We began with a nanobody of 115 residues, designed against the bacterial UPF0225 protein TVNIR_3317. Every structure and binding outcome described here was computed, not measured.

Here was the target: MSKREKHGGGAGEACPCGSGTAREACCGRYLDGEAAAPTAEALMRSRYSAFVEGRREYLLRTWAEETRPDVLELDPGQRWLGLSIRATSAGGVADDVGEVEFVARSRVGGRGLRLHERSRFRRVDGQWFYVDGSFPGKRLA

And here was the starting design: QLQLVESGGGLVQAGGSMRLSCAASRNIYNYYVGWHRQAPGKQRELVAKIVTFGTIYADSVKGRFTISRDNTKNTVYLQMNSLKVEDTAVYYCAAGTKYGKDDYWGQGTQVTVSS

Predicted starting complex, target first:
């Protein structure tokens, strides 16, 4: 069992994304503006952490312009329980597009929920952006 | 095949409130589900949508409309407060498994806001 993953909020605590690293050395770098996420997976993990932490502006800022909503609201009654990255396709440091398939678990009103999405990302001027996603069935064309 | 049936529309005075319901024929948790509207002579527009990590809204309804979901009843709601005459439209429930592509649509329910 990793002991560093069970600290409270703030610096030094385990990253919400479940990487096994401290937040400050993982998603916190991107959330706090120290660096841009270098891969689609890193961006996906940081967006999950942003959702856990209520970082609405980060979510909008990392959303591709062509698909960005006017208004995003987060549900304060939704408690996220974990993230599992299931697969990636492209999205590396040398790529300009990528896909990340993940499962995220949460609880709302005492009920457990499981979200399984395949998300598309693209890189513009060295920065990765979330474009859109699909729920599994067929692979995206 | 997912079927969606809207209810709850009608006539309401400006400043009033109304709640629309969308009953789904099956579990919709893993669908992008939302509400669109079309006013006479206008293009259909997104009003609100439930996405993976939250809910999104058109700017024109910010702070006045709330989308929610009851997974135990396979139902999506649109709570509309502080209604304005310009909210008059046919409201459609829509869903799909790909973001930005709604393959399933309800028949629509009329909302008329009188001044």
């Amino acid at each position: 069992m990793s002991k560093r993953e069970k600290h409270g909020g703030g610096a030094g605590e385990a990253c919400p994304c479940g990487s096994g690293t401290a937040r400050e050395a993982c998603c916190g770098r991107y959330l706090d503006g120290e660096a841009a996420a270098p891969t689609a997976e890193a961006l996906m993990r940081s967006r999950y952490s942003a959702f856990v932490e209520g970082r609405r502006e980060y979510l909008l800022r990392t959303w591709a312009e062509e698909t960005r909503p006017d208004v995003l609201e987060l549900d304060p009654g939704q408690r996220w329980l974990g993230l599992s990255i299931r697969a990636t396709s492209a999205g590396g440091v040398a790529d300009d597009v990528g896909e990340v398939e993940f499962v995220a678990r949460s609880r709302v009103g005492g009920r457990g929920l499981r979200l399984h999405e395949r998300s598309r990302f693209r890189r513009v001027d060295g920065q990765w952006f979330y474009v859109d996603g699909s729920f599994p069935g067929k692979r995206l064309a | 095949q997912l079927q969606l049936v809207e209810s709850g529309g009608g006539l309401v005075q400006a400043g009033g409130s109304m709640r629309l319901s969308c009953a789904a024929s099956r579990n919709i948790y893993n669908y992008y589900v939302g509400w669109h509207r079309q006013a006479p002579g206008k293009q259909r527009e997104l009003v609100a949508k439930i996405v993976t990590f939250g809910t999104i809204y058109a700017d024109s309804v910010k702070g006045r409309f709330t989308i929610s979901r009851d997974n135990t009843k396979n139902t999506v709601y649109l709570q509309m407060n502080s209604l304005k005459v310009e909210d008059t439209a046919v409201y459609y429930c829509a869903a799909g498994t790909k973001y930005g592509k709604d393959d399933y649509w309800g028949q629509g329910t009329q909302v008329t806001v009188s001044s």

Residues are numbered sequentially along each chain, without an antibody numbering scheme. Picture the binder holding two stretches of target backbone. In CDR2, Thr55 and Tyr57 made main-chain hydrogen bonds with the target's Glu73 and Val71, and in CDR3, Thr97 and Tyr99 did likewise with its Phe135 and Gly133. The binder's Tyr32 and Thr52 both hydrogen-bonded to target Glu117, while its Phe53 sat in a largely aromatic patch. Each trial was built on the best design so far, which I'll call the reference, and compared with it.

## Trial 1: Thr97→Ile

Let's start in CDR3, where Thr97 met target Phe135 backbone to backbone. With Thr97→Ile, predicted binding was about the same, and the reference stayed. Isoleucine kept the hydrogen bond and lay against the target's Lys138 and Leu140. Nearby, binder Tyr31 reached target Lys138, while binder Tyr32 lost its packing against target Ser134, so gains and losses may have cancelled.

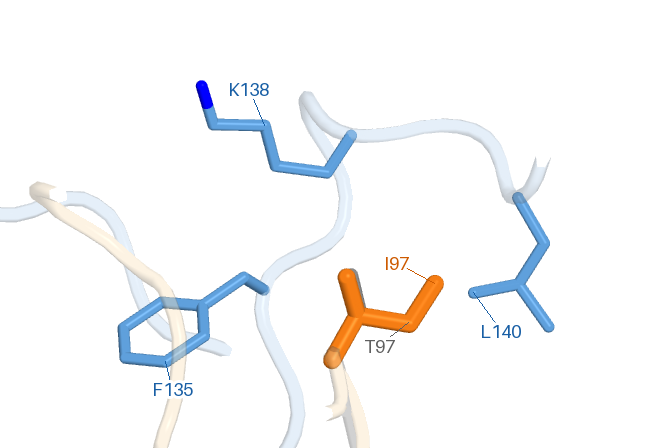
Thr97→Ile beside target Phe135, Lys138 and Leu140, with the old side chain gray, the new one orange and target residues blue. These views use one predicted model apiece and draw its polar contacts as dashes; some don't hold up in repeat predictions, and the text doesn't count them.

## Trial 2: Ala58→Gly

Ala58→Gly took a methyl group from a CDR2 residue that only grazed the target's Asp70 and Val71. Predicted affinity fell, so alanine stayed. Glycine still brushed Asp70, and so small a change in contact hardly explains the result. Perhaps its flexibility loosened the backbone beside binder Tyr57.

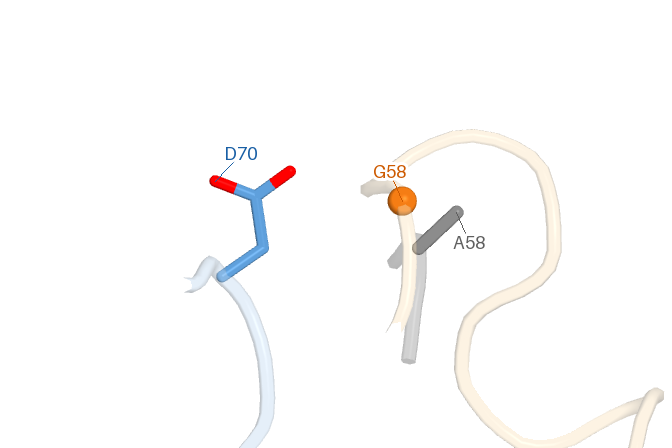
Ala58→Gly near target Asp70.

## Trial 3: Tyr29→Phe

Over in CDR1, Tyr29 rested on the target's Leu113, Arg114 and Leu115, and Tyr29→Phe removed just its hydroxyl. The substitution was predicted to be tolerated, without displacing the reference. Phenylalanine covered the same residues, suggesting that the hydroxyl had contributed little.

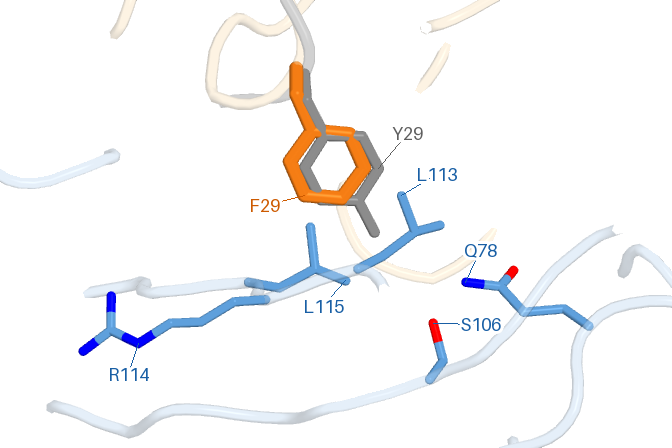
Tyr29→Phe with target residues including Leu113, Arg114 and Leu115.

## Trial 4: Phe53→Gly

Now consider Phe53 in CDR2, nestled against the target's Met44, Tyr48, Phe51, Trp80 and Phe102. Phe53→Gly removed the entire side chain. The variant was predicted to bind more tightly, and it became the reference.

Glycine only skimmed the target around Phe51, Gln78 and Trp80, and binder Thr52 stopped packing against target Glu117, although their hydrogen bond survived. The contacts don't account for the gain. The ring may have fitted at some cost in strain, or glycine may have allowed the loop a more comfortable turn.

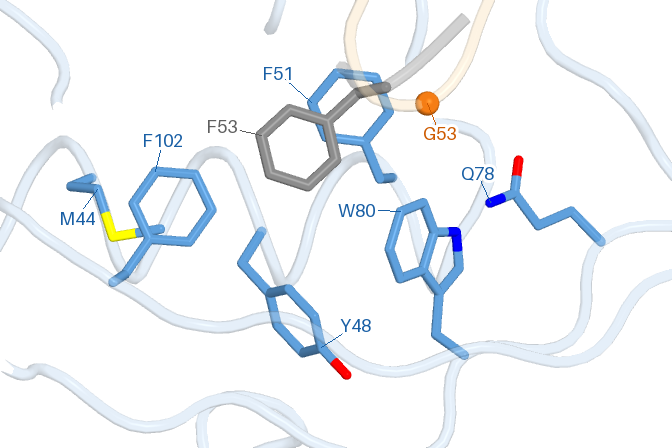
Phe53→Gly among target Met44, Tyr48, Phe51, Gln78, Trp80 and Phe102.

## Trial 5: Thr97→His

With Gly53 in place, Thr97→His put an imidazole ring on the residue whose backbone paired with target Phe135. Predicted binding was far weaker, and the substitution was dropped. The binder could no longer be placed reliably, so there were no new contacts to read. Possibly this spot accommodated a rigid, polar ring less readily than branched threonine or isoleucine.

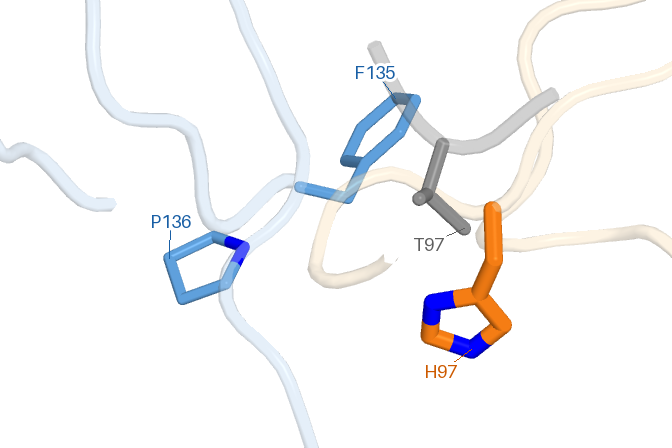
Thr97→His laid onto the earlier design's pose, beside target Phe135 and Pro136.

## Trial 6: Tyr32→Ser

Tyr32 in CDR1 lay across the target's Gly133, Ser134 and Phe135, hydrogen-bonding to its Glu117 and to the Ser134 backbone. Tyr32→Ser kept a hydroxyl on a much shorter side chain. Predicted affinity fell steeply, and the reference stood. No dependable arrangement of the complex emerged; presumably serine could not cover the surface that the ring had occupied.

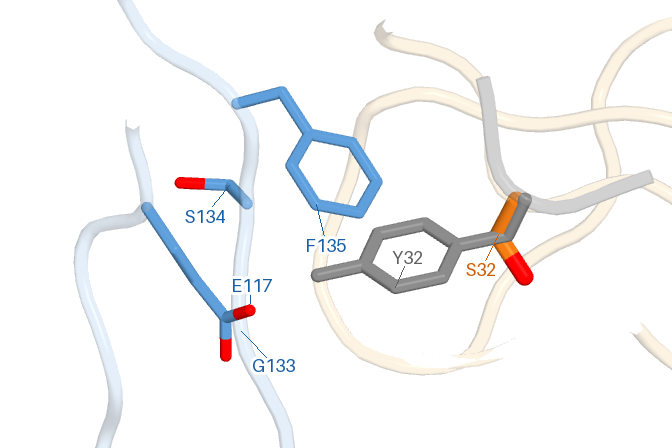
Tyr32→Ser with target Glu117, Gly133, Ser134 and Phe135.

## Trial 7: Tyr29→Met + Thr55→Ile

Here Tyr29→Met + Thr55→Ile changed both the ring lying along target Leu113 to Leu115 and the CDR2 residue paired with the backbone of target Glu73. Together they were expected to hurt, and neither was kept. Methionine packed against Leu113 alone, and isoleucine preserved the backbone bond. Binder Thr52 regained its packing against target Glu117, but binder Ile56 lost target Leu72. A disturbed CDR2 edge might explain the result, though we can't separate the substitutions.

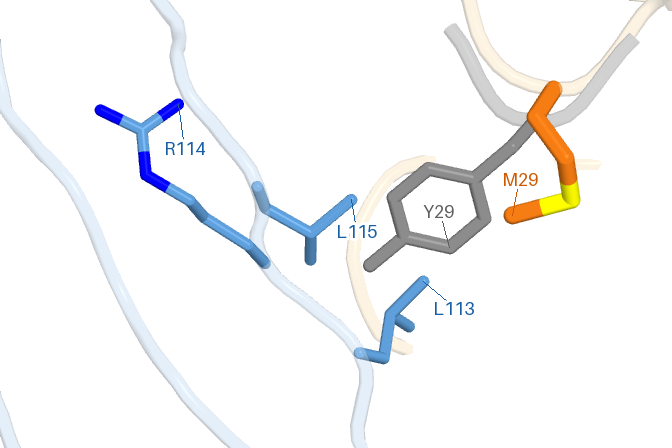
Tyr29→Met beside target Leu113, Arg114 and Leu115.

## Trial 8: Tyr31→Trp + Thr97→Asn

Tyr31→Trp + Thr97→Asn altered two neighbours of target Phe135: Tyr31 just reached it, and Thr97 bonded to its backbone. This design was predicted to bind more weakly and was set aside.

Both new side chains packed against target Leu140, as did binder Tyr104, and asparagine added a hydrogen bond to the backbone of target Lys138. Meanwhile, binder Tyr32 let go of target Ser134, and binder Tyr29 of target Arg114. Contacts near the target's tail may have been poor compensation for more central ones.

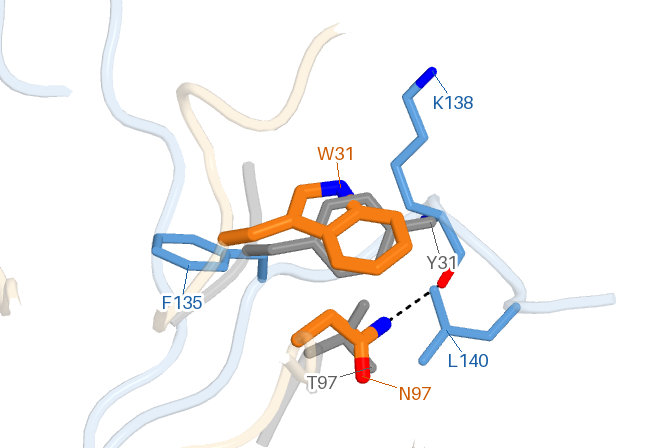
Tyr31→Trp + Thr97→Asn with target Phe135, Lys138 and Leu140.

## Trial 9: Thr55→Val + Ala58→Gly

Back in CDR2, Thr55 paired with target Glu73, and Ala58 lightly touched target Asp70 and Val71. With Thr55→Val + Ala58→Gly, predicted affinity fell, leaving the reference unchanged.

Valine kept the backbone bond, and binder Gly53 gained one with target Asp75. However, binder Lys98 came near the similarly positive target Arg120, and the binder's Tyr29 and Tyr32 lost their holds on target Arg114 and Ser134. Ala58→Gly had been unfavorable alone, so it may have contributed here.

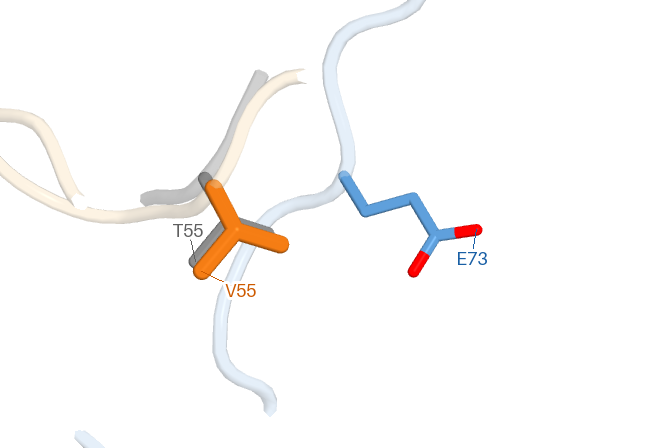
Thr55→Val next to target Glu73.

## Trial 10: Gly53→Phe + Lys98→Gly

Gly53→Phe + Lys98→Gly restored the ring where glycine scarcely met the aromatic patch, and removed a CDR3 side chain that leaned on target Ser134. Predicted binding was essentially unchanged, so the reference remained.

Phenylalanine filled the patch again, also touching target Ala104 and Leu115, while Gly98 made little contact. Binder Tyr99 traded its hydrogen bond to target Thr67 for one to Ser134 and packed against target Arg120. Since glycine had been preferred at position 53, removing the lysine may have offset the ring's cost.

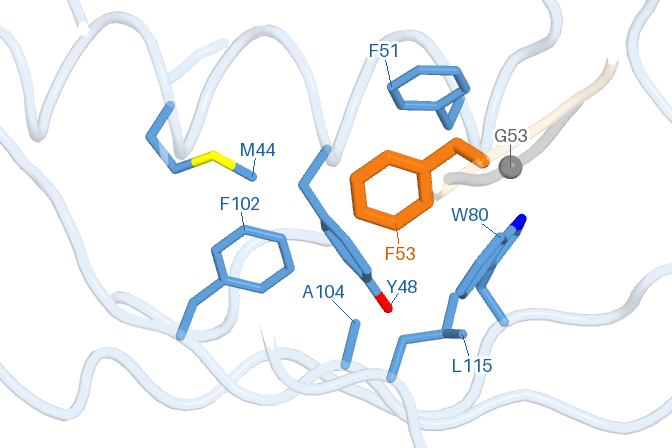
Gly53→Phe among target residues including Met44, Tyr48, Phe51, Trp80 and Phe102.

## Trial 11: Tyr31→Met + Thr52→His

Tyr31 sat at the fringe of target Phe135, and Thr52 hydrogen-bonded to target Glu117. Tyr31→Met + Thr52→His was predicted to be severely damaging and went no further. The binder had no trustworthy placement. I'd suspect that histidine crowded the space beside Glu117, but the methionine could have played a part too.

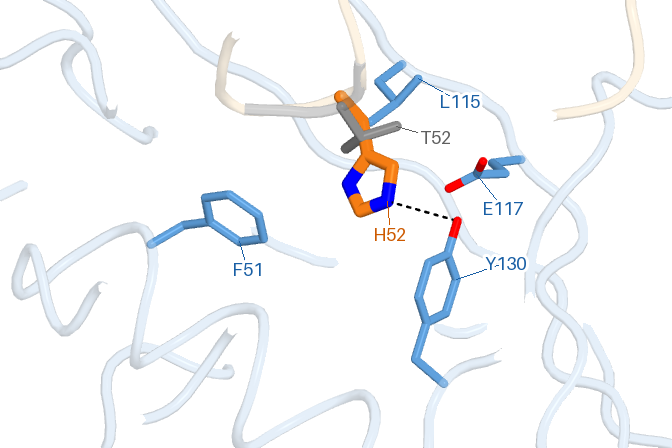
Thr52→His with target Phe51, Leu115, Glu117 and Tyr130.

## Trial 12: Gly53→Phe + Lys98→Asp

Gly53→Phe + Lys98→Asp again put a ring in place of the glycine bordering the aromatic patch, this time reversing the charge of the residue against target Ser134. Predicted binding was much weaker, and the pair was discarded.

Phenylalanine made the same contacts as in trial 10, and aspartate formed a salt bridge with target Arg114. But the binder shifted, separating its Tyr29 from Arg114 and its Tyr32 from Ser134. Only position 98 distinguished these two variants, which points to aspartate; its new charge pairing may have drawn the binder out of position.

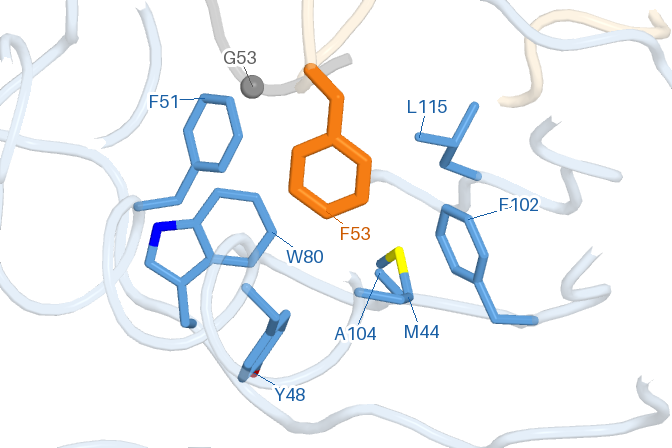
Gly53→Phe with target residues including Phe51, Trp80, Phe102, Ala104 and Leu115.

## Trial 13: Tyr32→Val

Tyr32→Val offered a compact hydrophobic side chain where tyrosine had bonded to target Glu117 and covered target Gly133 to Phe135. The variant was predicted to bind far more weakly, so tyrosine stayed. As with serine, the complex had no reliable geometry. Hydrophobicity alone apparently could not replace a broad, flat ring.

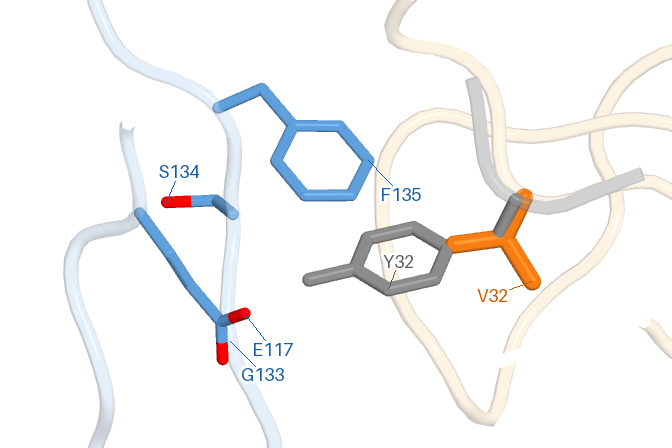
Tyr32→Val beside target Glu117, Gly133, Ser134 and Phe135.

## Trial 14: Tyr32→Asp + Thr52→Ile

Tyr32→Asp + Thr52→Ile replaced both hydrogen-bond partners of target Glu117, including the ring over target Gly133 to Phe135. Predicted affinity fell sharply, and neither was retained. With no credible placement to inspect, we can only infer why: the ring was gone, aspartate might repel Glu117, and isoleucine had no hydroxyl to offer it.

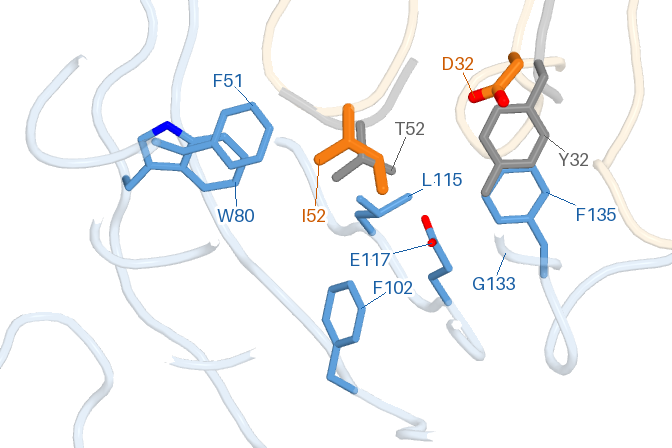
Tyr32→Asp + Thr52→Ile with target residues including Leu115, Glu117, Gly133 and Phe135.

## Trial 15: Tyr29→Ile + Thr52→Ser

Tyr29→Ile + Thr52→Ser trimmed both the side chain along target Leu113 to Leu115 and the CDR2 partner of target Glu117. Predicted binding was stronger, and this became the reference.

Isoleucine packed only against Leu113, while serine kept the Glu117 hydrogen bond and settled against Leu115. Binder Tyr32 lost its bond to target Ser134, and binder Tyr99 its packing against target Gly133. A smaller hydroxyl-bearing residue may have fitted more easily at position 52, but the credit belongs to the pair.

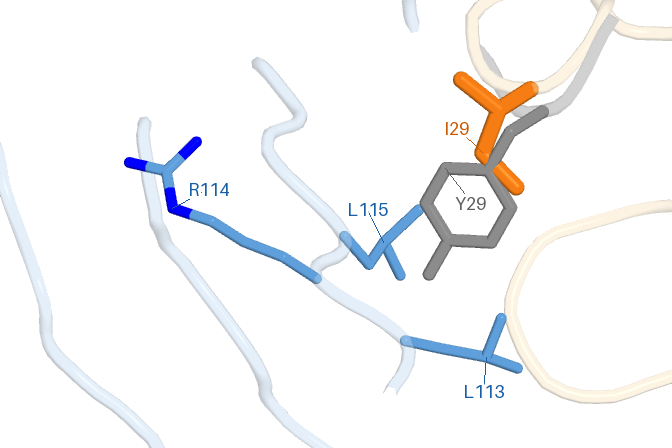
Tyr29→Ile beside target Leu113, Arg114 and Leu115.

## Trial 16: Ile29→Glu + Tyr32→Phe

Ile29 now rested on target Leu113, and Tyr32 still bonded to target Glu117 while covering target Gly133 to Phe135. Ile29→Glu + Tyr32→Phe introduced a charge at one site and removed a hydroxyl at the other. The combination was predicted to be advantageous and was carried forward.

Glutamate only brushed the target's Gly112, Leu113 and Arg114. Phenylalanine stayed against Gly133 and Phe135 without the Glu117 bond, suggesting that the ring was what mattered there. Glutamate might have suited the positive surroundings of Arg114, but no salt bridge appeared, and neither substitution was tested alone.

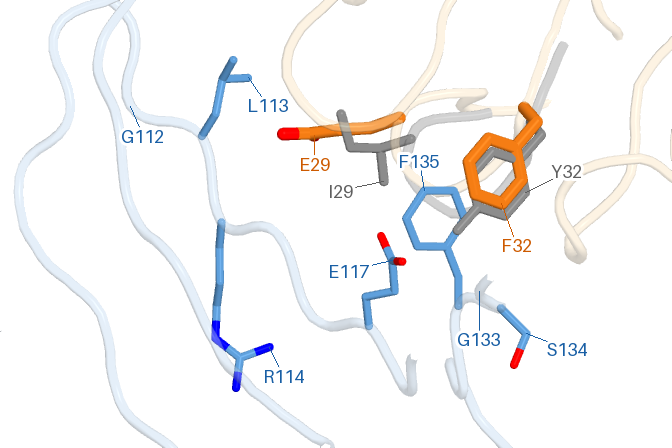
Ile29→Glu + Tyr32→Phe with target residues including Leu113, Arg114, Glu117, Gly133 and Phe135.

## What the predictions favored

The best design overall carried Tyr29→Glu + Tyr32→Phe + Thr52→Ser + Phe53→Gly. It was predicted to bind far more tightly than the starting design, with a confidently modelled interface.

Its sequence was: QLQLVESGGGLVQAGGSMRLSCAASRNIENYFVGWHRQAPGKQRELVAKIVSGGTIYADSVKGRFTISRDNTKNTVYLQMNSLKVEDTAVYYCAAGTKYGKDDYWGQGTQVTVSS

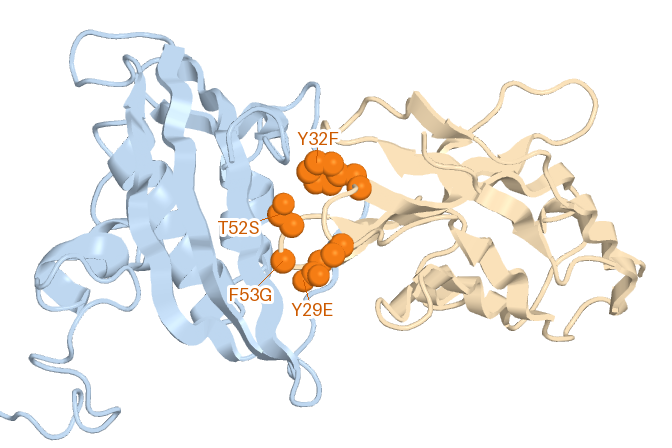
The whole final complex, with the target pale blue, the binder pale orange and side chains that differ from the start as orange spheres.

So what should you take away? The predictions favored a binder that paired its backbone with the target's, through Thr55 and Tyr57 against target Glu73 and Val71, and through Thr97 and Tyr99 against target Phe135 and Gly133. Packing supported those bonds, with binder Ile56 on target Pro69 and Leu72, binder Tyr99 on target Trp63, Thr67 and Asp132, and binder Asn30 on target Phe135.

Among the binder's side chains, they favored an aromatic ring at 32, a small hydroxyl-bearing residue at 52 facing target Glu117, glycine over phenylalanine at 53, and alanine over glycine at 58. Position 29 needed no ring. They argued against small residues at 32, histidine at 97 and aspartate at 98. Larger residues at 52, hydrophobic ones at 55 and replacements for Tyr31 also fared poorly, though only ever tested in pairs. Added contact did not by itself raise predicted affinity, and the favored design kept its ring at 32 and its backbone pairing while carrying less bulk in CDR2.